The target was a DNA-binding transcriptional regulator of the ArsR family from Actinomycetes.

Target sequence: MTADRAFDALADEVRREILSVLARHGECSAGDIAAKVGRVGRTTVSSHLRVLRTSGVVAERKAGRNRYYSLDSAGPARDALTFLQELFQSSLTELKTTAETTPAEPLPKHSGKAG

Starting minibinder sequence: SLRAAFRAYLARKRRQFDAILRRILAQGTPRSLRFARYFTEQFEIAMRAIRRLMERLLREHEERARRLQ

Computed backbone of the complex, before any changes:
């Protein structure tokens, strides 16, 4: 994995947290999201929201001078985001546990079928 | 075997992805189609990383088996 891919993974992590906030709390302003994520500022959140809106993941609603963001799709979009979060956060642990708990098989001594 | 368990894991994740993608595409709106593209791109990124991890773990598992002989 190159430095560019590591950088992309970090950006994806912040976007996943933003999506988690919207899934849990519903419609939020960029400021609300920044306060709930807690490790990035409003400007960074706004940049991610722009990408997510363009990608069709997040909807934007203007109410006067305020802008509010929500998940753009119902049900299946939420399931997709949960599924992706699991893949990015849990797969390493799950696969390592599987490897650690699966008995090693001896190599066959002949080219015949394993018994 | 570990290889069979990993193959089953990949097949299960592909089935879960396909089922969700089908539901998204059934909505048929421009927003849903853009989301489907995003979902597919992120899934492919995750699958590539997972396959590389599996290759490492399989090698380590085989090495462990050799040391126990």
């Amino acid at each position: 994995m190159t430095a560019d891919r590591a950088f992309d993974a970090l950006a994806d992590e912040v976007r996943r947290e933003i999506l988690s906030v919207l899934a849990r709390h519903g419609e939020c302003s960029a400021g609300d999201i920044a306060a709930k994520v807690g490790r990035v500022g409003r400007t960074t959140v706004s940049s991610h929201l722009r990408v997510l809106r363009t990608s069709g993941v997040v909807a934007e609603r203007k109410a006067g001078r305020n802008r509010y963001y929500s998940l753009d799709s119902a049900g299946p979009a939420r399931d997709a985001l949960t599924f992706l979060q699991e893949l990015f956060q849990s797969s390493l642990t799950e696969l390592k546990t599987t490897a650690e708990t699966t008995p090693a098989e001896p190599l066959p001594k002949h080219s015949g079928k394993a018994g | 075997s570990l290889r069979a368990a990993f193959r089953a894991y990949l097949a299960r994740k592909r089935r879960q992805f396909d089922a969700i993608l089908r539901r998204i595409l059934a909505q048929g709106t421009p927003r849903s189609l853009r989301f489907a593209r995003y979902f597919t791109e992120q899934f492919e990124i995750a699958m590539r990383a997972i396959r590389r991890l599996m290759e490492r773990l399989l090698r380590e598992h085989e090495e462990r088996a050799r040391r126990l002989q």

All structures and outcomes reported here were predicted computationally, and none was measured experimentally.

## Candidate 1: F39L

F39L produced essentially no predicted change in target engagement, so the starting design remained the current lead. Binder F39 had rested against target A80, F83 and L84, whereas leucine reached only A80. The aromatic ring appeared dispensable in this background.

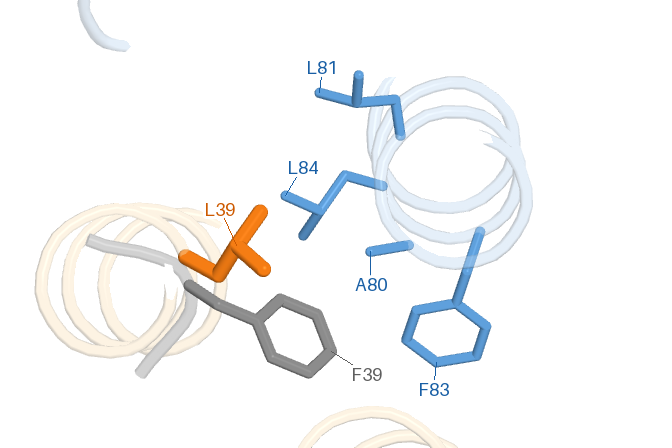
F39L is shown near target A80, F83 and L84, with the old side chain gray, the new one orange and target residues blue. The close-ups each come from a single predicted structure, whose polar contacts are dashed; the description keeps to bonds found in a majority of the models.

## Candidate 2: A46I

As a variant of the current lead, A46I was predicted to bind about equally well and was not kept. Isoleucine preserved alanine's contacts with target L87 and F88 and added R16 and L84. The site apparently accommodated extra bulk without rewarding it.

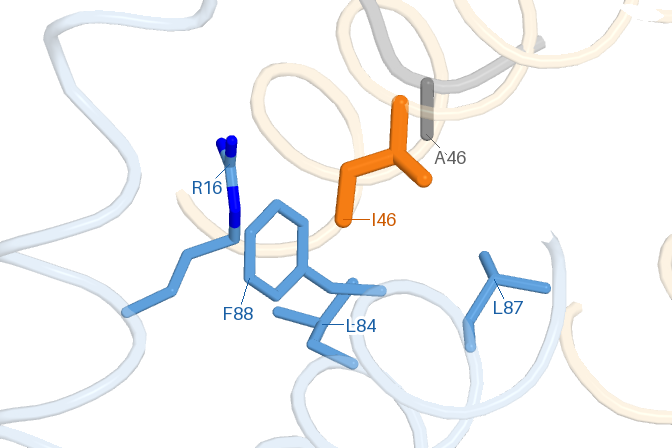
A46I is shown with target R16, L84, L87 and F88.

## Candidate 3: F35L

With F35L in place, predicted engagement improved, and this candidate became the current lead. Leucine gave up phenylalanine's contacts with target A77, A80 and L81, lay against loop residues G56 and V57, and formed a backbone-to-backbone hydrogen bond with S55. Binder R31 and R34 gained hydrogen bonds to the backbones of target D72 and T54, respectively. The smaller side chain may have let the binder's second helix settle against this loop.

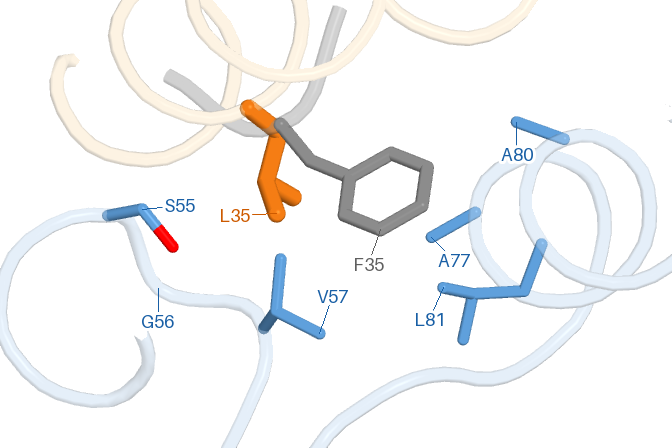
F35L is shown with target S55, G56, V57, A77, A80 and L81.

## Candidate 4: R31I/R34K/L35I/A65S

When R31I/R34K/L35I/A65S was modeled, the complex was destabilized, and the mutations were dropped. Binder I31 lacked arginine's salt bridge to target D72 and its hydrogen bonds to the G56 and D72 backbones. Binder K34 and I35 lost the bonds to target T54 and S55, while position 65 stayed peripheral. Loss of this polar network was a plausible cause, although no mutation was isolated.

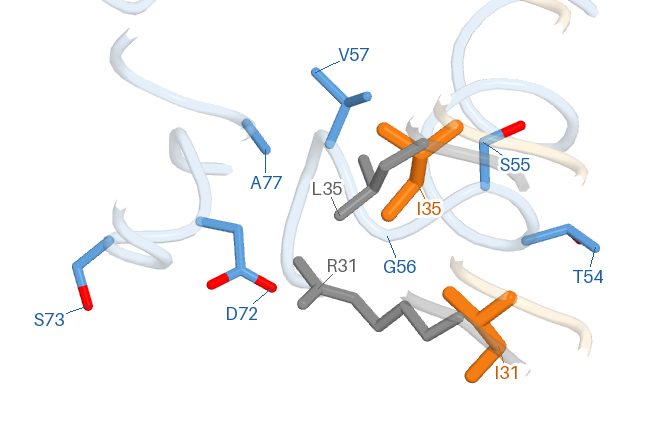
L35I and R31I are shown with target S55, G56, V57 and D72.

## Candidate 5: L35Q

If made, L35Q was expected to improve binding, and it was carried into the current lead. Glutamine kept the backbone bond with target S55 and added hydrogen bonds to the backbones of G56 and D72, although binder R31 lost its bond to the latter. An amide can pair with exposed loop backbone as leucine cannot, which probably explained the gain.

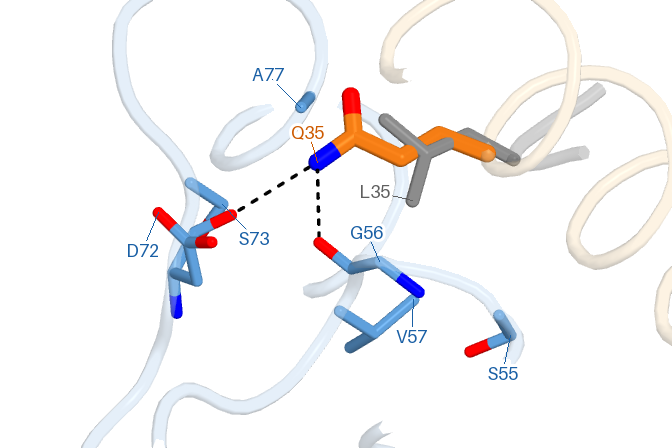
L35Q is shown with target S55, G56, V57 and D72.

## Candidate 6: I24K

I24K was predicted to leave the binder less able to bind and was discarded. In the first helix, binder I24 had touched target P76 and A77, while lysine touched only P76. A charged, flexible side chain may have suited this small nonpolar patch poorly.

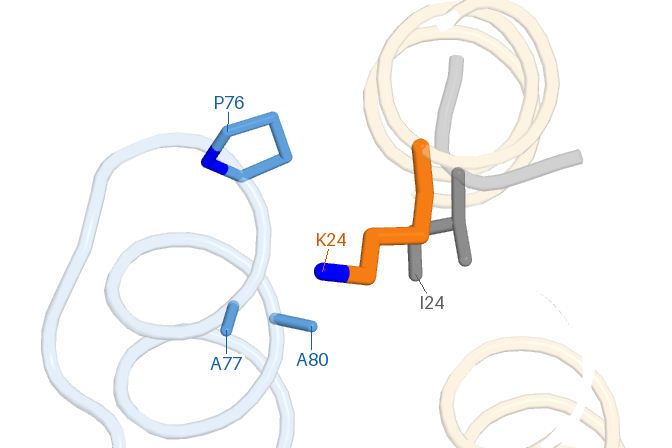
I24K is shown with target P76, A77 and A80.

## Candidate 7: I20V/A46L/I50V/M54L

The computed outcome of I20V/A46L/I50V/M54L was a loss of engagement, so the current lead stood. Binder V20 no longer reached target F83, and V50 lost target L87 and only grazed S91 and L95. Binder L46 added target L84, and binder L54 still met target L95. Thinner packing by the valines was a likely but unisolated cause.

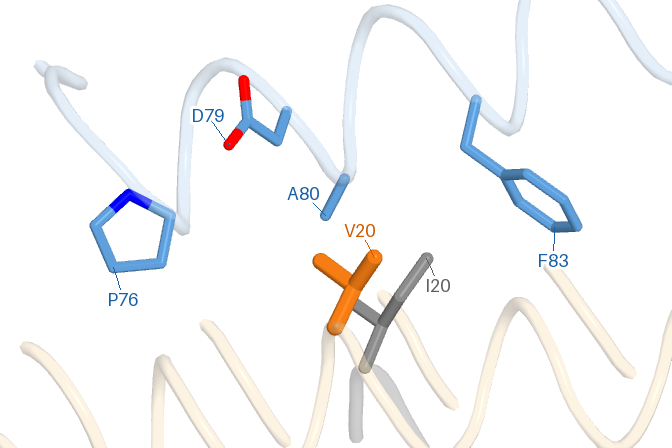
I20V is shown with target D79, A80 and F83.

## Candidate 8: R31Y/Y38K/F39L/F43L

With R31Y/Y38K/F39L/F43L in place, modeled engagement was far worse than for the current lead, which was retained. The binder shifted, its positions 31 and 38 lost stable contact, and its bonds to the target T54–G56 backbone disappeared. The leucines also covered less of the target's hydrophobic surface than the phenylalanines had. F39L alone had been neutral, but binder F39 had since acquired broader contacts, so its share of the loss was uncertain.

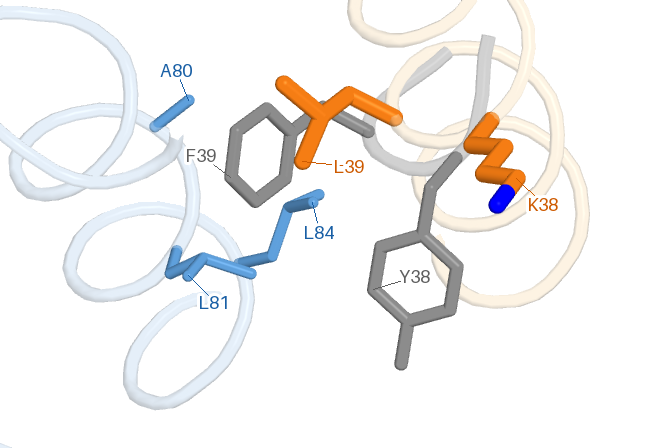
F39L and Y38K are shown with target A80, L81 and L84, with the old binder laid onto the new pose.

## Candidate 9: R34T

R34T destabilized the modeled complex and was not adopted. Threonine touched target S55 but lacked arginine's hydrogen bond to the T54 backbone, and binder Q35 lost its backbone bond with target S55. The short, branched residue may have disturbed how this stretch of helix was seated.

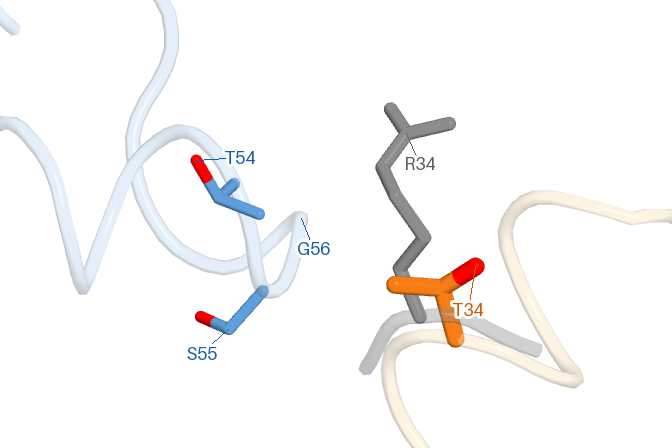
R34T is shown with target T54, S55 and G56.

## Candidate 10: Y9S/Y38R/F39E/F43H

Y9S/Y38R/F39E/F43H was expected to compromise binding severely and was rejected. The binder could not be placed reliably, so its new contacts were unknown. The replaced aromatic residues had covered target residues including V57, F83, L84 and L95. Polar and charged replacements were presumably ill suited to this nonpolar surface.

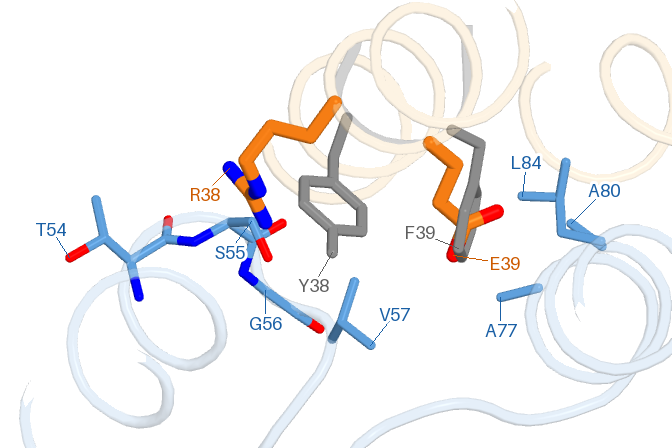
F39E and Y38R are shown with target S55, V57, A80 and L84, with the variant laid onto the earlier design's pose.

## Candidate 11: Q16M/F17M/R31N/R52W

Q16M/F17M/R31N/R52W was predicted to leave the binder far less able to bind and was set aside. No dependable binding arrangement emerged. Previously, binder Q16 and F17 had contacted target F83, binder R31 had paired with target D72, and binder R52 had made no lasting contact. Disruption at those target sites was plausible, but the mutations' effects could not be separated.

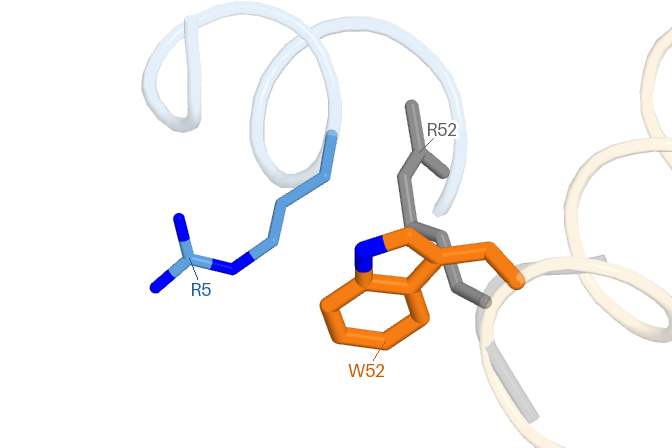
R52W is shown with target R5, with the variant laid onto the earlier design's pose.

## Candidate 12: H61R

The H61R variant was predicted to be about as able to bind as the current lead and was not retained. Arginine kept histidine's hydrogen bond to the target A99 backbone and its contact with A104, while exchanging a backbone bond to P103 for one to T102. The exchange appeared even.

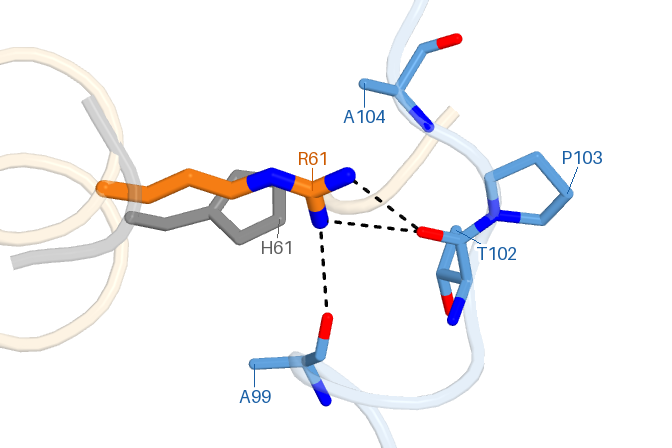
H61R is shown with target A99, T102, P103 and A104.

## Candidate 13: R34Q

The predicted result of R34Q was reduced engagement, and arginine was kept. Glutamine preserved the hydrogen bond to the target T54 backbone, so the contacts did not explain the loss. Together with R34T, this suggested that binder R34 contributed more than that bond.

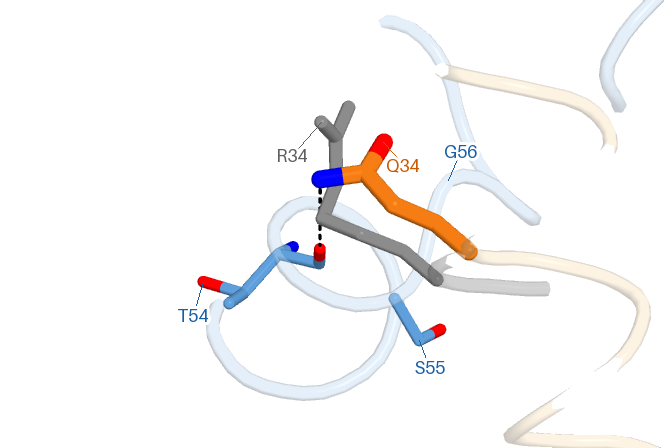
R34Q is shown with target T54, S55 and G56.

## Candidate 14: F6Y

Relative to the current lead, F6Y was computed to be a similarly effective binder and was not taken forward. Tyrosine lay against target L95 and T98, as phenylalanine had, and added a hydrogen bond to the L95 backbone. That bond may only have offset the cost of removing the hydroxyl from water.

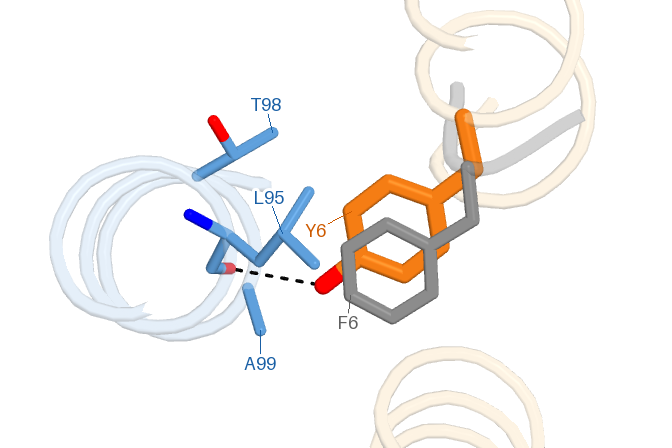
F6Y is shown with target L95, T98 and A99.

## Candidate 15: I45Y

With I45Y in place, predicted engagement roughly matched that of the current lead, which stayed unchanged. Binder I45 had no persistent contact in that design, whereas tyrosine reached target F88. As with A46I, added packing in this region brought no evident benefit.

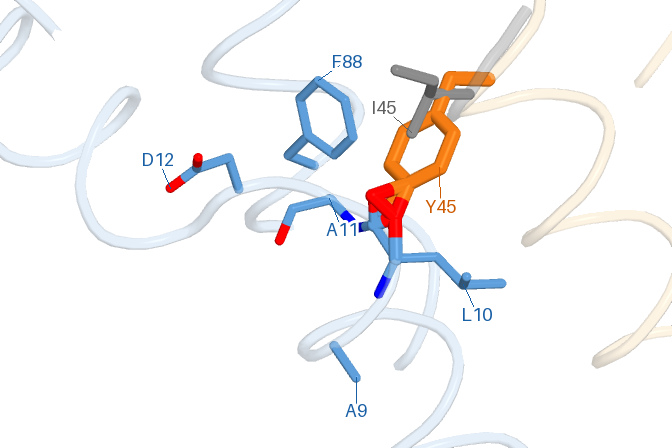
I45Y is shown with target A9, L10, A11, D12 and F88.

## Candidate 16: L57M

When L57M was modeled, the stability of the complex was largely unaffected, and leucine was kept. Both side chains contacted target L95 and K96. Binder K13 gained a salt bridge to target E94 while binder H61 lost its bond to target A99, changes that may have canceled out.

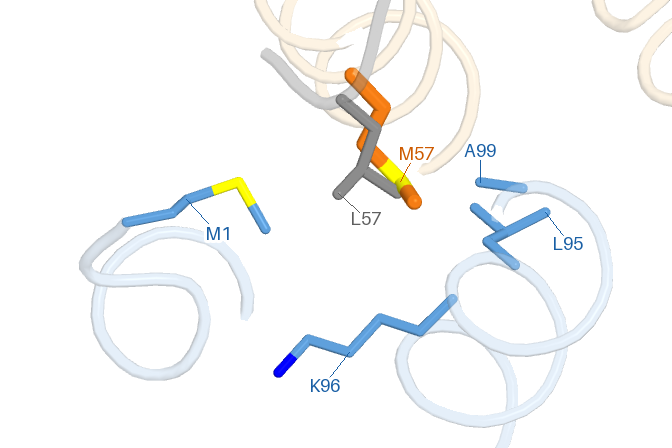
L57M is shown with target L95, K96 and A99.

## Candidate 17: Q16E/I24V/L53E/H61R

If made, Q16E/I24V/L53E/H61R was expected to improve binding, and all four mutations entered the current lead. Binder E16 still met target F83, binder E53 still met target L92 and L95, and binder V24 kept target P76 but lost A77. Binder R61 bonded to the backbones of target A99, T102 and P103.

Elsewhere, binder Q35 switched from the backbone to the side chain of target D72, and binder Q42 and I45 reached target L84 and F88, respectively. No single mutation could be credited, and H61R alone had been neutral.

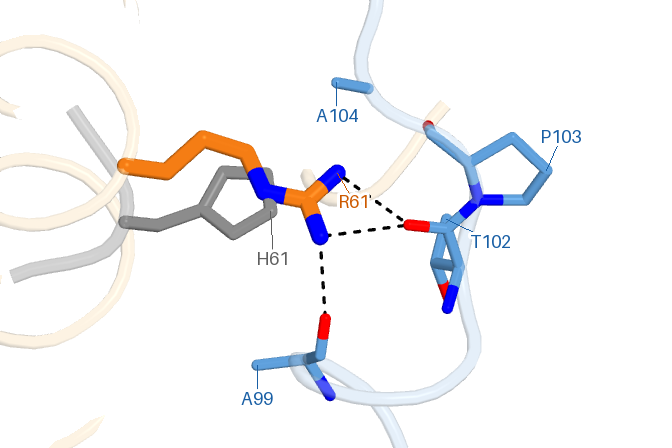
H61R is shown with target A99, T102, P103 and A104.

## Candidate 18: Q35L

Q35L was predicted to leave the binder much less able to bind, and glutamine was retained. Leucine lay against target G56 and V57 but lost the hydrogen bonds to S55, G56 and D72. Binder R31 regained its bond to the target D72 backbone, evidently without compensating. This reversal of L35Q supported the inference that the loop preferred a hydrogen-bonding partner.

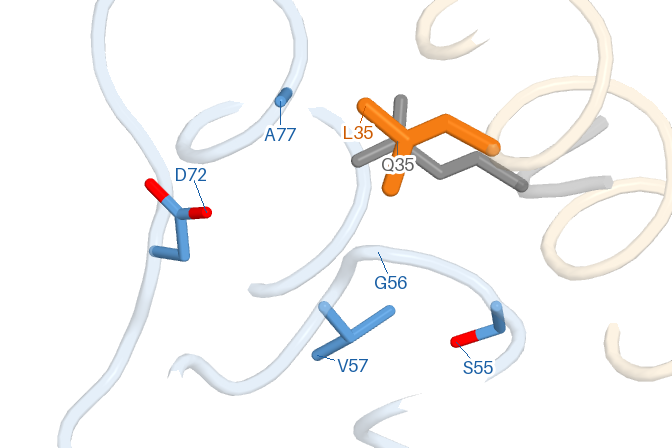
Q35L is shown with target S55, G56, V57 and D72.

## Final design and target preferences

Candidate 17 was the best design overall. It carried Q16E/I24V/F35Q/L53E/H61R relative to the start and was predicted to bind far better, with a confidently modeled interface.

Final sequence: SLRAAFRAYLARKRREFDAILRRVLAQGTPRSLRQARYFTEQFEIAMRAIRREMERLLREREERARRLQ

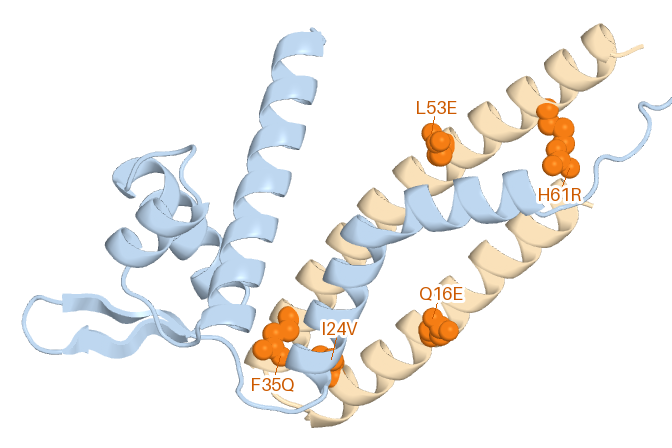
The final complex is shown with the target pale blue, the binder pale orange and side chains that differ from the start as orange spheres.

The predictions favored a polar anchor against target T54–G56 and D72. The clearest preferences were for glutamine at binder position 35 and arginine at 34. Binder R31 supplied a salt bridge, although it was replaced only alongside other mutations.

They also favored a long hydrophobic face over the target helix spanning P76 to A99. This comprised binder aromatics at 6, 9, 17, 39 and 43, isoleucines at 20 and 50, and a branched nonpolar residue at 24, with binder Y38 covering target L52 and V57. Histidine or arginine at binder position 61 bonded to the target backbone at the far end.

Larger side chains at binder positions 45 and 46, or conservative exchanges at 6 and 57, offered no predicted gain. The predictions disfavored a hydrophobic residue at 35, threonine or glutamine at 34, lysine at 24, and combinations that shortened the isoleucines at 20 and 50 or removed several interface aromatics.